The binder covers a mostly helical face of a Blochmannia sulfurtransferase, where a patch of aromatic and aliphatic side chains is bordered by charged ones.

Target sequence: MNQDKTNIITDLNGYLINTQDWNEKIAIKLAQSEGIILNSIHWKIIYFVRMFYQEYSMFPKIQTLINIIATQHNQKKGNSRYLIQLFPKKSVAQQIAKIAGLPKPKKCL

Starting minibinder, 67 residues: MSDEELKKILKKIMREFTKELREIAKEMLKEGGGDEAERKFFEKYSKMSPAELFKLLKKDNPIFFNN

Predicted structure:
């Protein structure tokens, strides 16, 4: 019933322990714990990284996410500023992975 | 927000994303950049209709919206 309020089970770093438990209501709660209120662009990035991970078991390159946002803003060149505005913490890839219910990116340094 | 309102919002976002993804895929492939996995991903989705993409997106994104 109200399982998403009290039963979100993450590790100490905020990643879902069972990634199969993810749904959009859980994503909203995970984003809130990161200080983020999800908008339509956030959701599109979340769905993209989830689709990509389901196919390749990989997190996409950050440059690809930057280019996706640029296309959504009708720009040919990526602007990392928009991605940082959406996910303002130091590791954008980690922040996205937490919210999208994916494992910690291995190559995010 | 009720579950029905959230579902309506997310369905709208998914429909917008399916249209945008096809355009994004075409732009990414036109420039020739990206690694092989990303190029194959975009090749696949540049060929799918919006309706096919919407069904795939709903299928691949979770129990809350699976019937």
């Amino acid at each position: 019933m109200n399982q998403d309020k009290t039963n979100i089970i993450t590790d100490l770093n905020g990643y879902l322990i069972n990634t199969q438990d993810w749904n959009e209501k859980i994503a909203i709660k995970l984003a809130q714990s990161e200080g983020i209120i999800l908008n339509s662009i956030h959701w599109k990035i979340i769905y993209f990284v989830r689709m990509f991970y389901q196919e390749y078991s990989m997190f996409p390159k950050i440059q690809t996410l930057i280019n996706i946002i640029a296309t959504q803003h009708n720009q040919k060149k990526g602007n990392s500023r928009y991605l940082i505005q959406l996910f303002p913490k130091k590791s954008v890839a980690q922040q996205i992975a937490k919210i999208a219910g994916l494992p910690k990116p291995k190559k995010c340094l | 927000m009720s579950d029905e309102e959230l579902k309506k919002i997310l369905k709208k976002i998914m429909r917008e994303f399916t249209k945008e993804l096809r355009e994004i895929a075409k732009e990414m492939l036109k420039e020739g950049g990206g690694d092989e996995a990303e190029r194959k991903f975009f090749e696949k989705y540049s060929k799918m209709s919006p309706a096919e993409l919407f069904k795939l997106l709903k299928k691949d994104n979770p129990i809350f919206f699976n019937n």

Every structure here is computed, and every binding outcome is inferred from those structures rather than measured.

At the start, the binder's first two helices set F17, F41 and F42 against the patch around target F48. A third helix and a C-terminal loop follow. Mutations always refer to the binder, and target residues are labelled as such.

Round 1 makes E20K and N61H, a variant predicted to bind less tightly than the starting design. In helix 1, E20 has a salt bridge to target K44 and a hydrogen bond to target Q72; lysine reverses the charge and keeps neither. In the loop, H61 trades a hydrogen bond with target R50 for one with target Q54. Either change could be responsible.

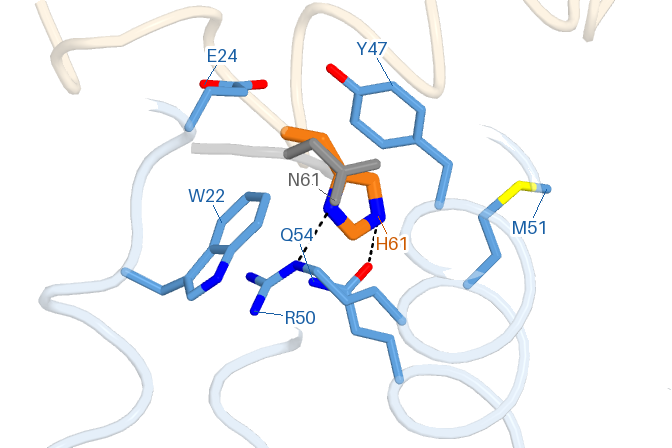
N61H near target Y47, R50 and Q54, with the old side chain gray, the new one orange and target residues blue. In every panel, a dashed line is a polar contact in that particular model; the text follows the consensus of the predictions, so the two can differ.

Round 2 combines E27D and F42L, and the modelled complex is less favorable than the starting one. Both side chains shrink. D27, in helix 1, loses the salt bridge to target K76. L42, in helix 2, only grazes target F48, whereas phenylalanine rests against target F48 and T64. Lost reach is a plausible cause.

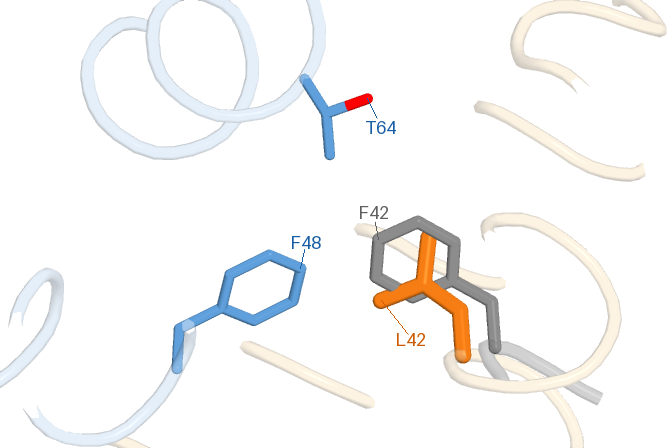
F42L beside target F48 and T64.

In round 3, the expected effect of E20L with D60F is that binding gets neither stronger nor weaker. L20 replaces polar bonds with packing along target K44, T71 and Q72. F60, in helix 3, likewise swaps a backbone hydrogen bond to target Q54 for packing. Gains and losses may cancel, and the starting design remains the running best.

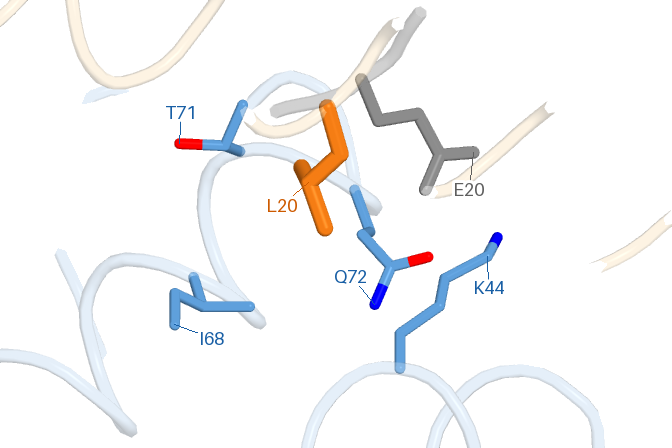
E20L among target K44, I68, T71 and Q72.

Round 4, D35S with N61E, gives tighter computed binding. S35, in the loop before helix 2, gives up a salt bridge to target K61, while E61 turns a hydrogen bond with target R50 into a salt bridge. Binder L21 also meets target M51, and the F64 backbone bonds to target E24. Pairing an acid with the arginine plausibly helps, though neither mutation is tested alone. Both carry forward.

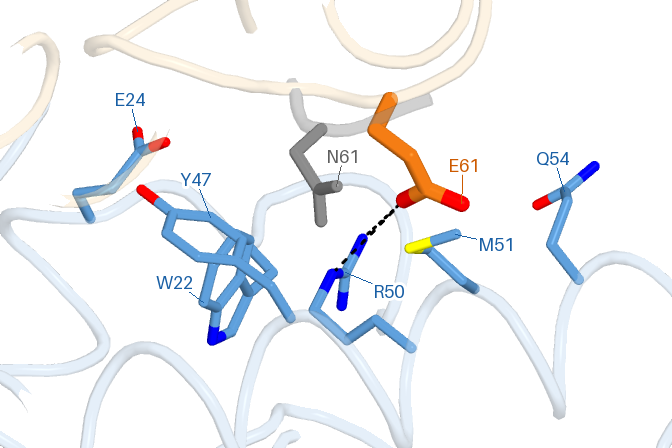
N61E with target W22, E24, Y47 and R50.

Round 5's L10Y and I13E variant is predicted to bind less tightly than the new running best. Both original helix 1 residues lie against target W43. Tyrosine loses that contact, and E13 gains a hydrogen bond to target S40 but leaves target K44. This stretch seems to suit aliphatic side chains.

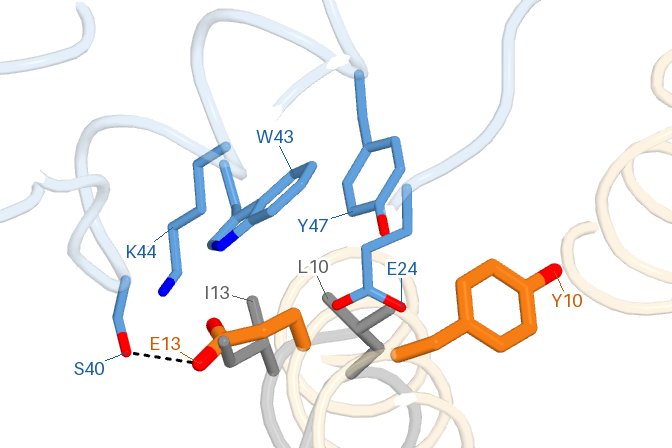
L10Y and I13E near target E24, S40, W43 and K44.

Round 6 introduces P62E and F64K, and the modelled complex is far less favorable. The loop loses both the proline's contact with target W22 and the backbone hydrogen bond to target E24, and the binder shifts. Proline's rigidity and phenylalanine's bulk may help hold this loop in place.

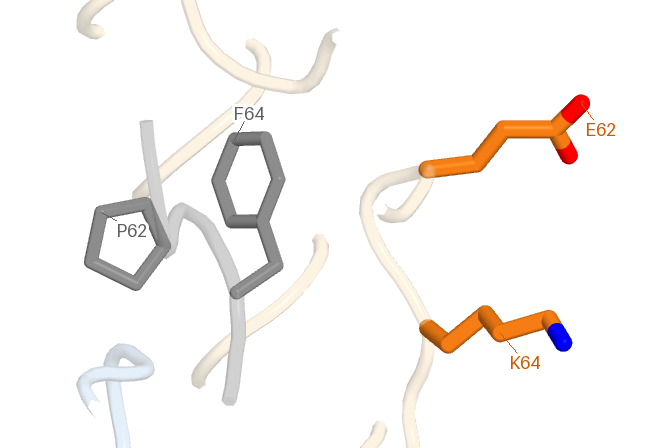
P62E and F64K, with the old binder laid onto the new pose.

In round 7, L6F with F64V is expected to weaken binding. In helix 1, F6 extends its contacts from target I28 to target E24 and K25, but V64 loses the backbone bond to target E24. The binder moves and E61 parts from target R50, which may outweigh the added packing.

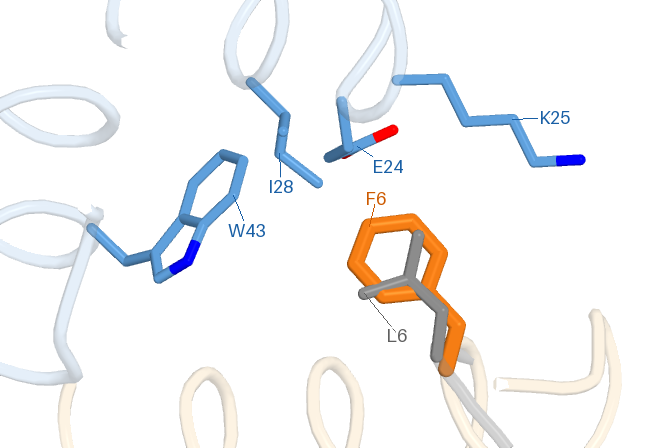
L6F beside target E24, K25, I28 and W43.

Round 8, F42L with N67V, gives far weaker computed binding. L42 still reaches target F48 but not target T64, and the terminal V67 loses a faint contact with target N23. The binder repositions, separating F17 from target Y47 and E61 from target R50. F42L also appears in round 2, which casts suspicion on it without isolating it.

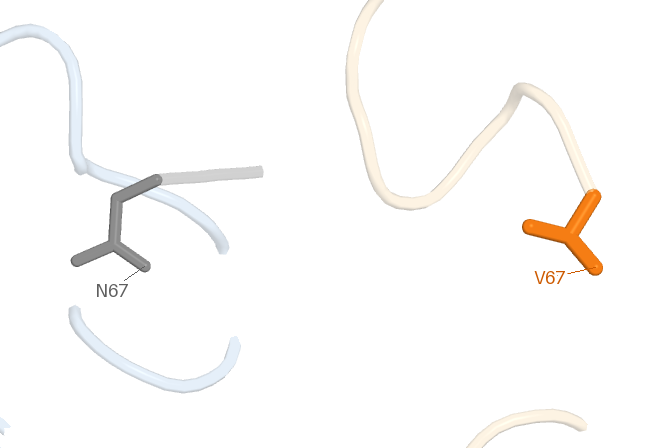
N67V, with the old binder laid onto the new pose.

Round 9's I63D and F64L variant is predicted to bind less tightly. D63 loses isoleucine's light contact with target E24 and Y47, while L64 touches target E24 without the backbone bond. Binder E61 now sits close to that same glutamate, so repulsion from a more acidic loop may contribute.

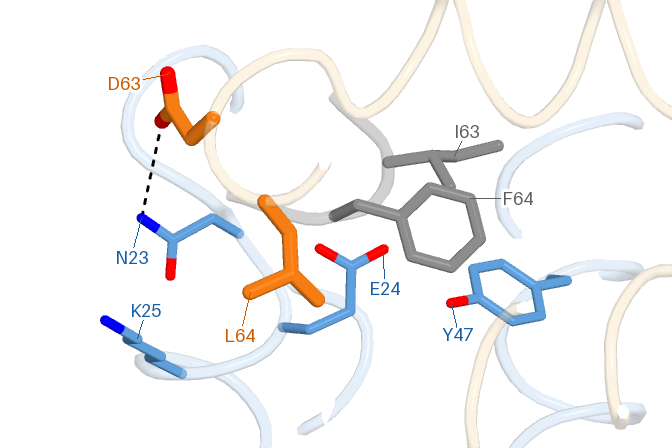
I63D and F64L near target N23, E24, K25 and Y47.

Round 10 pairs K40E with N67Y, and modelled binding is less favorable. Each turns a marginal contact into a hydrogen bond, E40 in helix 2 with target Y56 and Y67 with target N23. These gains do not explain the result, although elsewhere F17 leaves target Y47 and L21 leaves target M51.

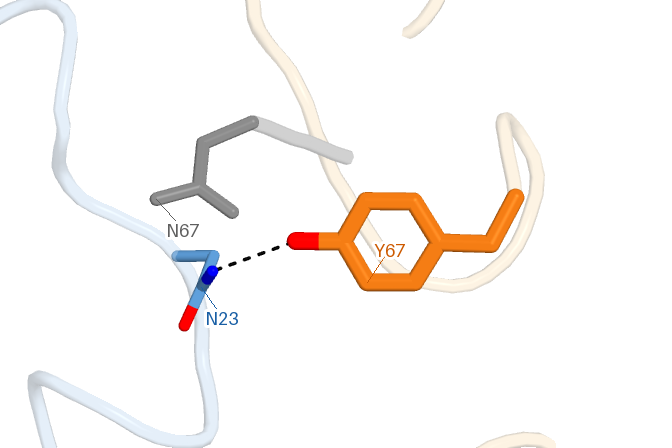
N67Y beside target N23, with the old binder laid onto the new pose.

In round 11, the expected effect of M14W with F42T is weaker binding. In helix 1, W14 meets target Y47 just as methionine does. Threonine, small and polar, loses phenylalanine's hold on target F48 and T64, probably leaving that surface poorly covered. The E61 salt bridge to target R50 also goes.

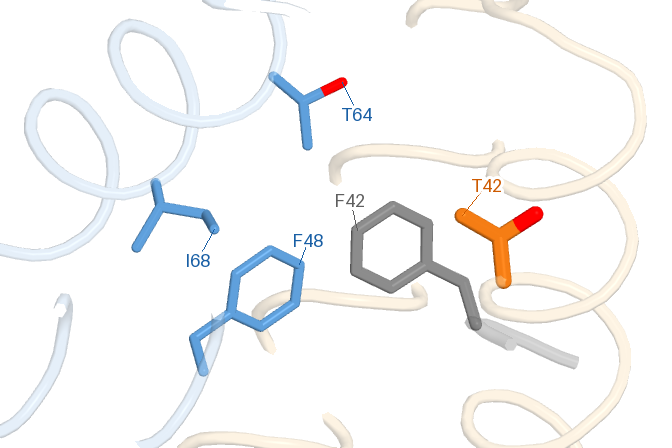
F42T with target F48, T64 and I68.

Round 12, I24Q with S35Q, gives far weaker computed binding. In the running best, I24 in helix 1 nestles against target I68, T71 and Q72, while S35 only brushes target K61. The variant cannot be placed reliably, so its contacts are unknown. A polar amide at the well-packed position 24 is the likelier problem.

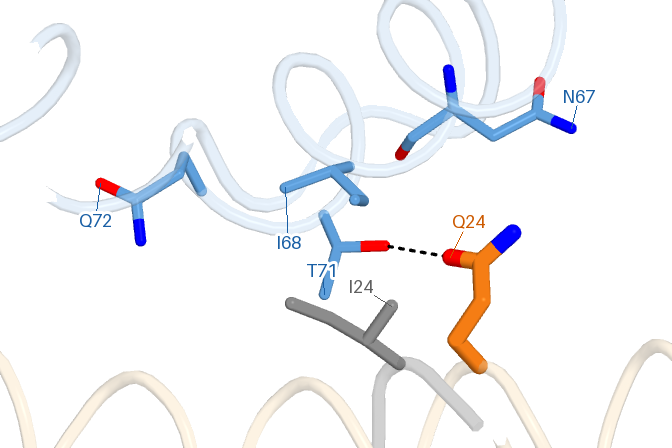
I24Q near target N67, I68, T71 and Q72.

Round 13's F42D and E61D variant is predicted to bind far less tightly, again without a trustworthy placement. In the earlier arrangement, D42 would put a charge against hydrophobic target F48, and the shorter D61 might struggle to reach target R50.

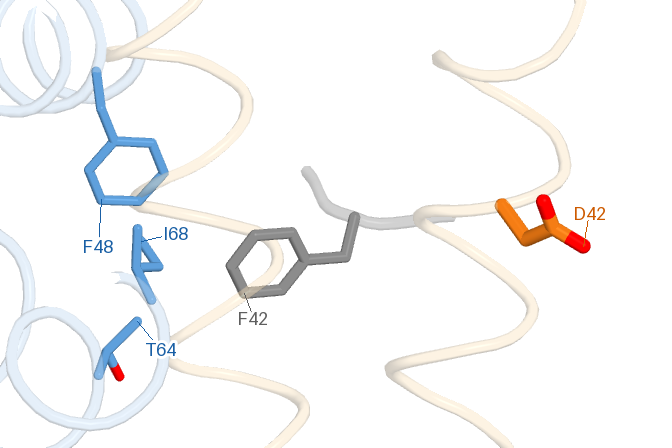
F42D near target F48, T64 and I68, with the variant laid onto the earlier design's pose.

Round 14 makes D3S and E38L, and the modelled complex is far less favorable. S3, early in helix 1, loses the salt bridge to target K25. In helix 2, L38 still touches target F52 and T64, but cannot form glutamate's hydrogen bonds to target T64 and the target K61 backbone. The binder shifts, suggesting that these polar links help position it.

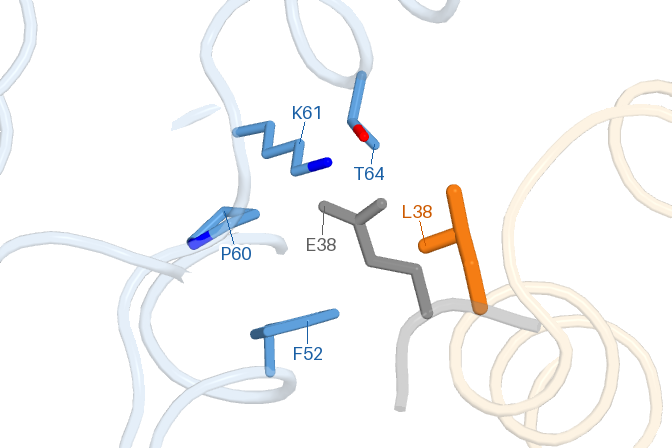
E38L among target F52, P60, K61 and T64.

In round 15, E31L with F54Y is expected to strengthen binding. Late in helix 1, E31 only skims target N67 and K76, whereas leucine settles against target N67. Binder F41 also gains contact with target E55. Position 54, in helix 3, makes no consistent contact before or after, so leucine offers the more direct explanation, though tyrosine could act through the fold. Both mutations join the running best.

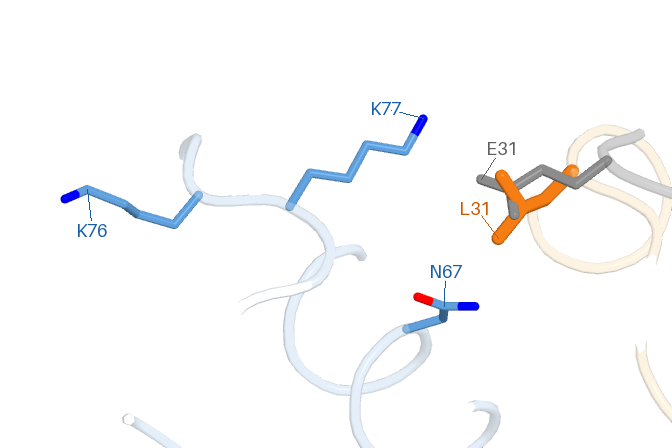
E31L near target N67, K76 and K77.

Round 16, D3E with M28L, gives far weaker computed binding than this updated design. E3 keeps the salt bridge to target K25. In helix 1, M28 spans target T64, N67 and I68, but leucine retains only target N67. Methionine's longer, flexible chain seems to fit where a branched one does not.

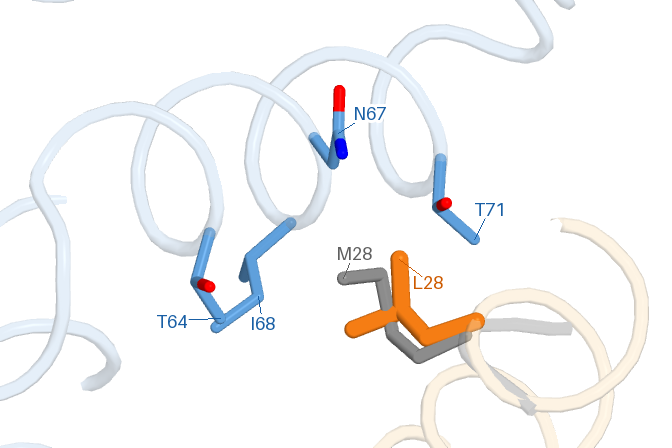
M28L with target T64, N67, I68 and T71.

Round 17's L53F and F64H variant is predicted to bind far less tightly. F53, in helix 3, makes fuller contact with target M51, but binder L21 and L57 lose theirs, perhaps through crowding. H64 lacks the backbone bond to target E24, and E61 separates from target R50.

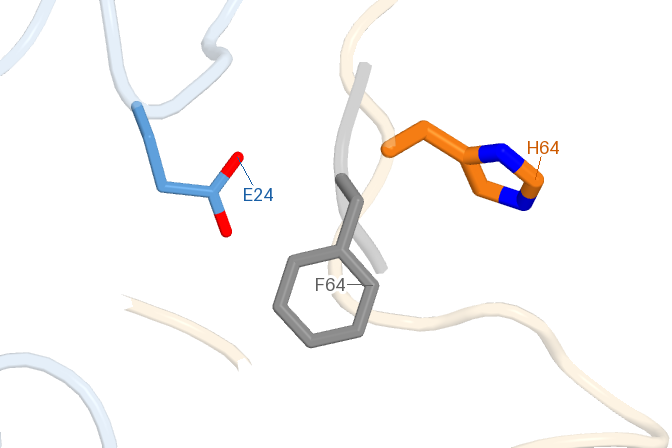
F64H beside target E24, with the old binder laid onto the new pose.

Round 18 combines E27A and I63E, and modelled binding is less favorable. A27 preserves the contact with target T71. E63 makes no lasting contact, and the backbones of binder F64 and F65 both release target E24. As in round 9, an acid at position 63 may unsettle a loop lying beside a target glutamate.

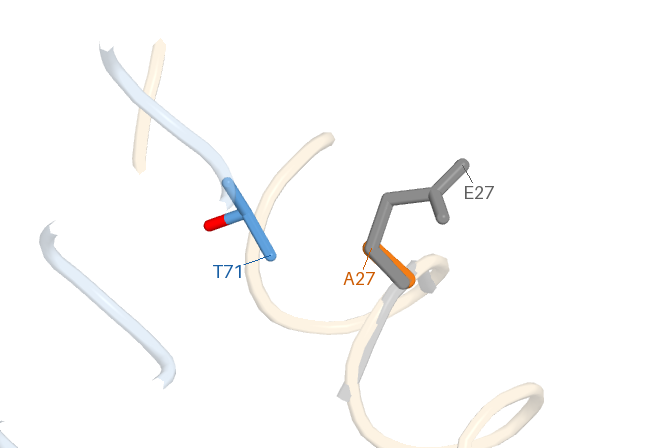
E27A beside target T71.

In round 19, the expected effect of D3E with I9M is weaker binding. E3 again pairs with target K25, and M9 in helix 1 adds a glancing contact with target W43. Neither explains the outcome, though in the loop P62 leaves target W22 and F65 stops resting against target E24.

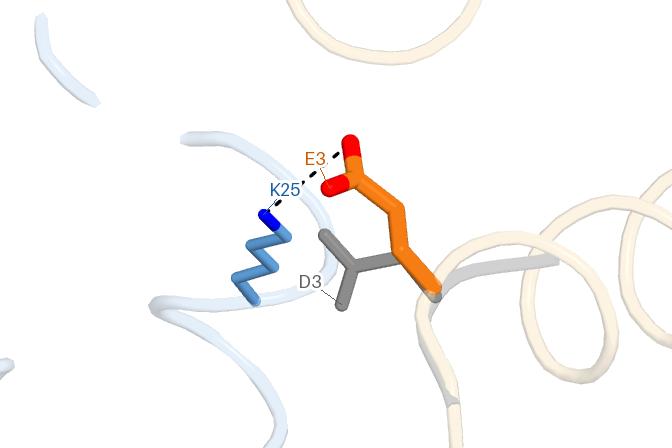
D3E beside target K25.

The best design overall comes from round 15. It carries E31L, D35S, F54Y and N61E, has a confidently modelled interface, and is predicted to bind far better than the start.

Final sequence: MSDEELKKILKKIMREFTKELREIAKEMLKLGGGSEAERKFFEKYSKMSPAELYKLLKKDEPIFFNN

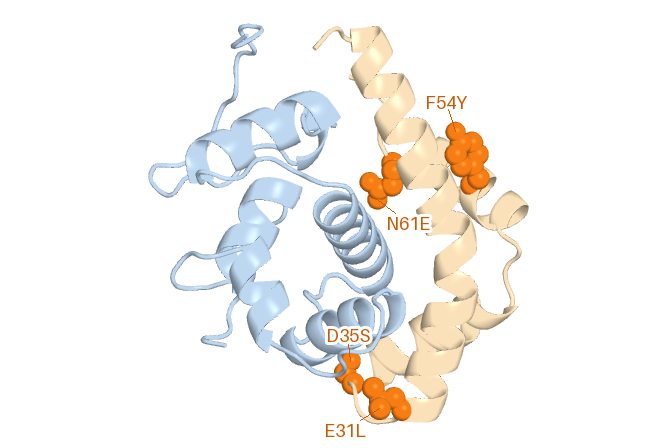
The final complex, with the target pale blue, the binder pale orange and side chains that differ from the start as orange spheres.

Because the mutations come in pairs, preferences at single positions are inferences. The predictions favor an aromatic center, with binder F17, F41 and F42 around target F48. Along helix 1 they favor nonpolar side chains: L10 and I13 at target W43, I24 and a long M28 at target I68, and L31 at target N67. Around the rim they favor acids with definite partners: E61 for target R50, D3 for target K25, and E38 for target T64 and the target K61 backbone. The loop fares best with P62 and F64, beside target W22 and E24.

The predictions argue against smaller or polar residues at binder position 42, a polar residue at 24, acids at 62 or 63, and replacing F64. New peripheral contacts are not expected to pay when central packing or the salt bridge to target R50 is lost along the way.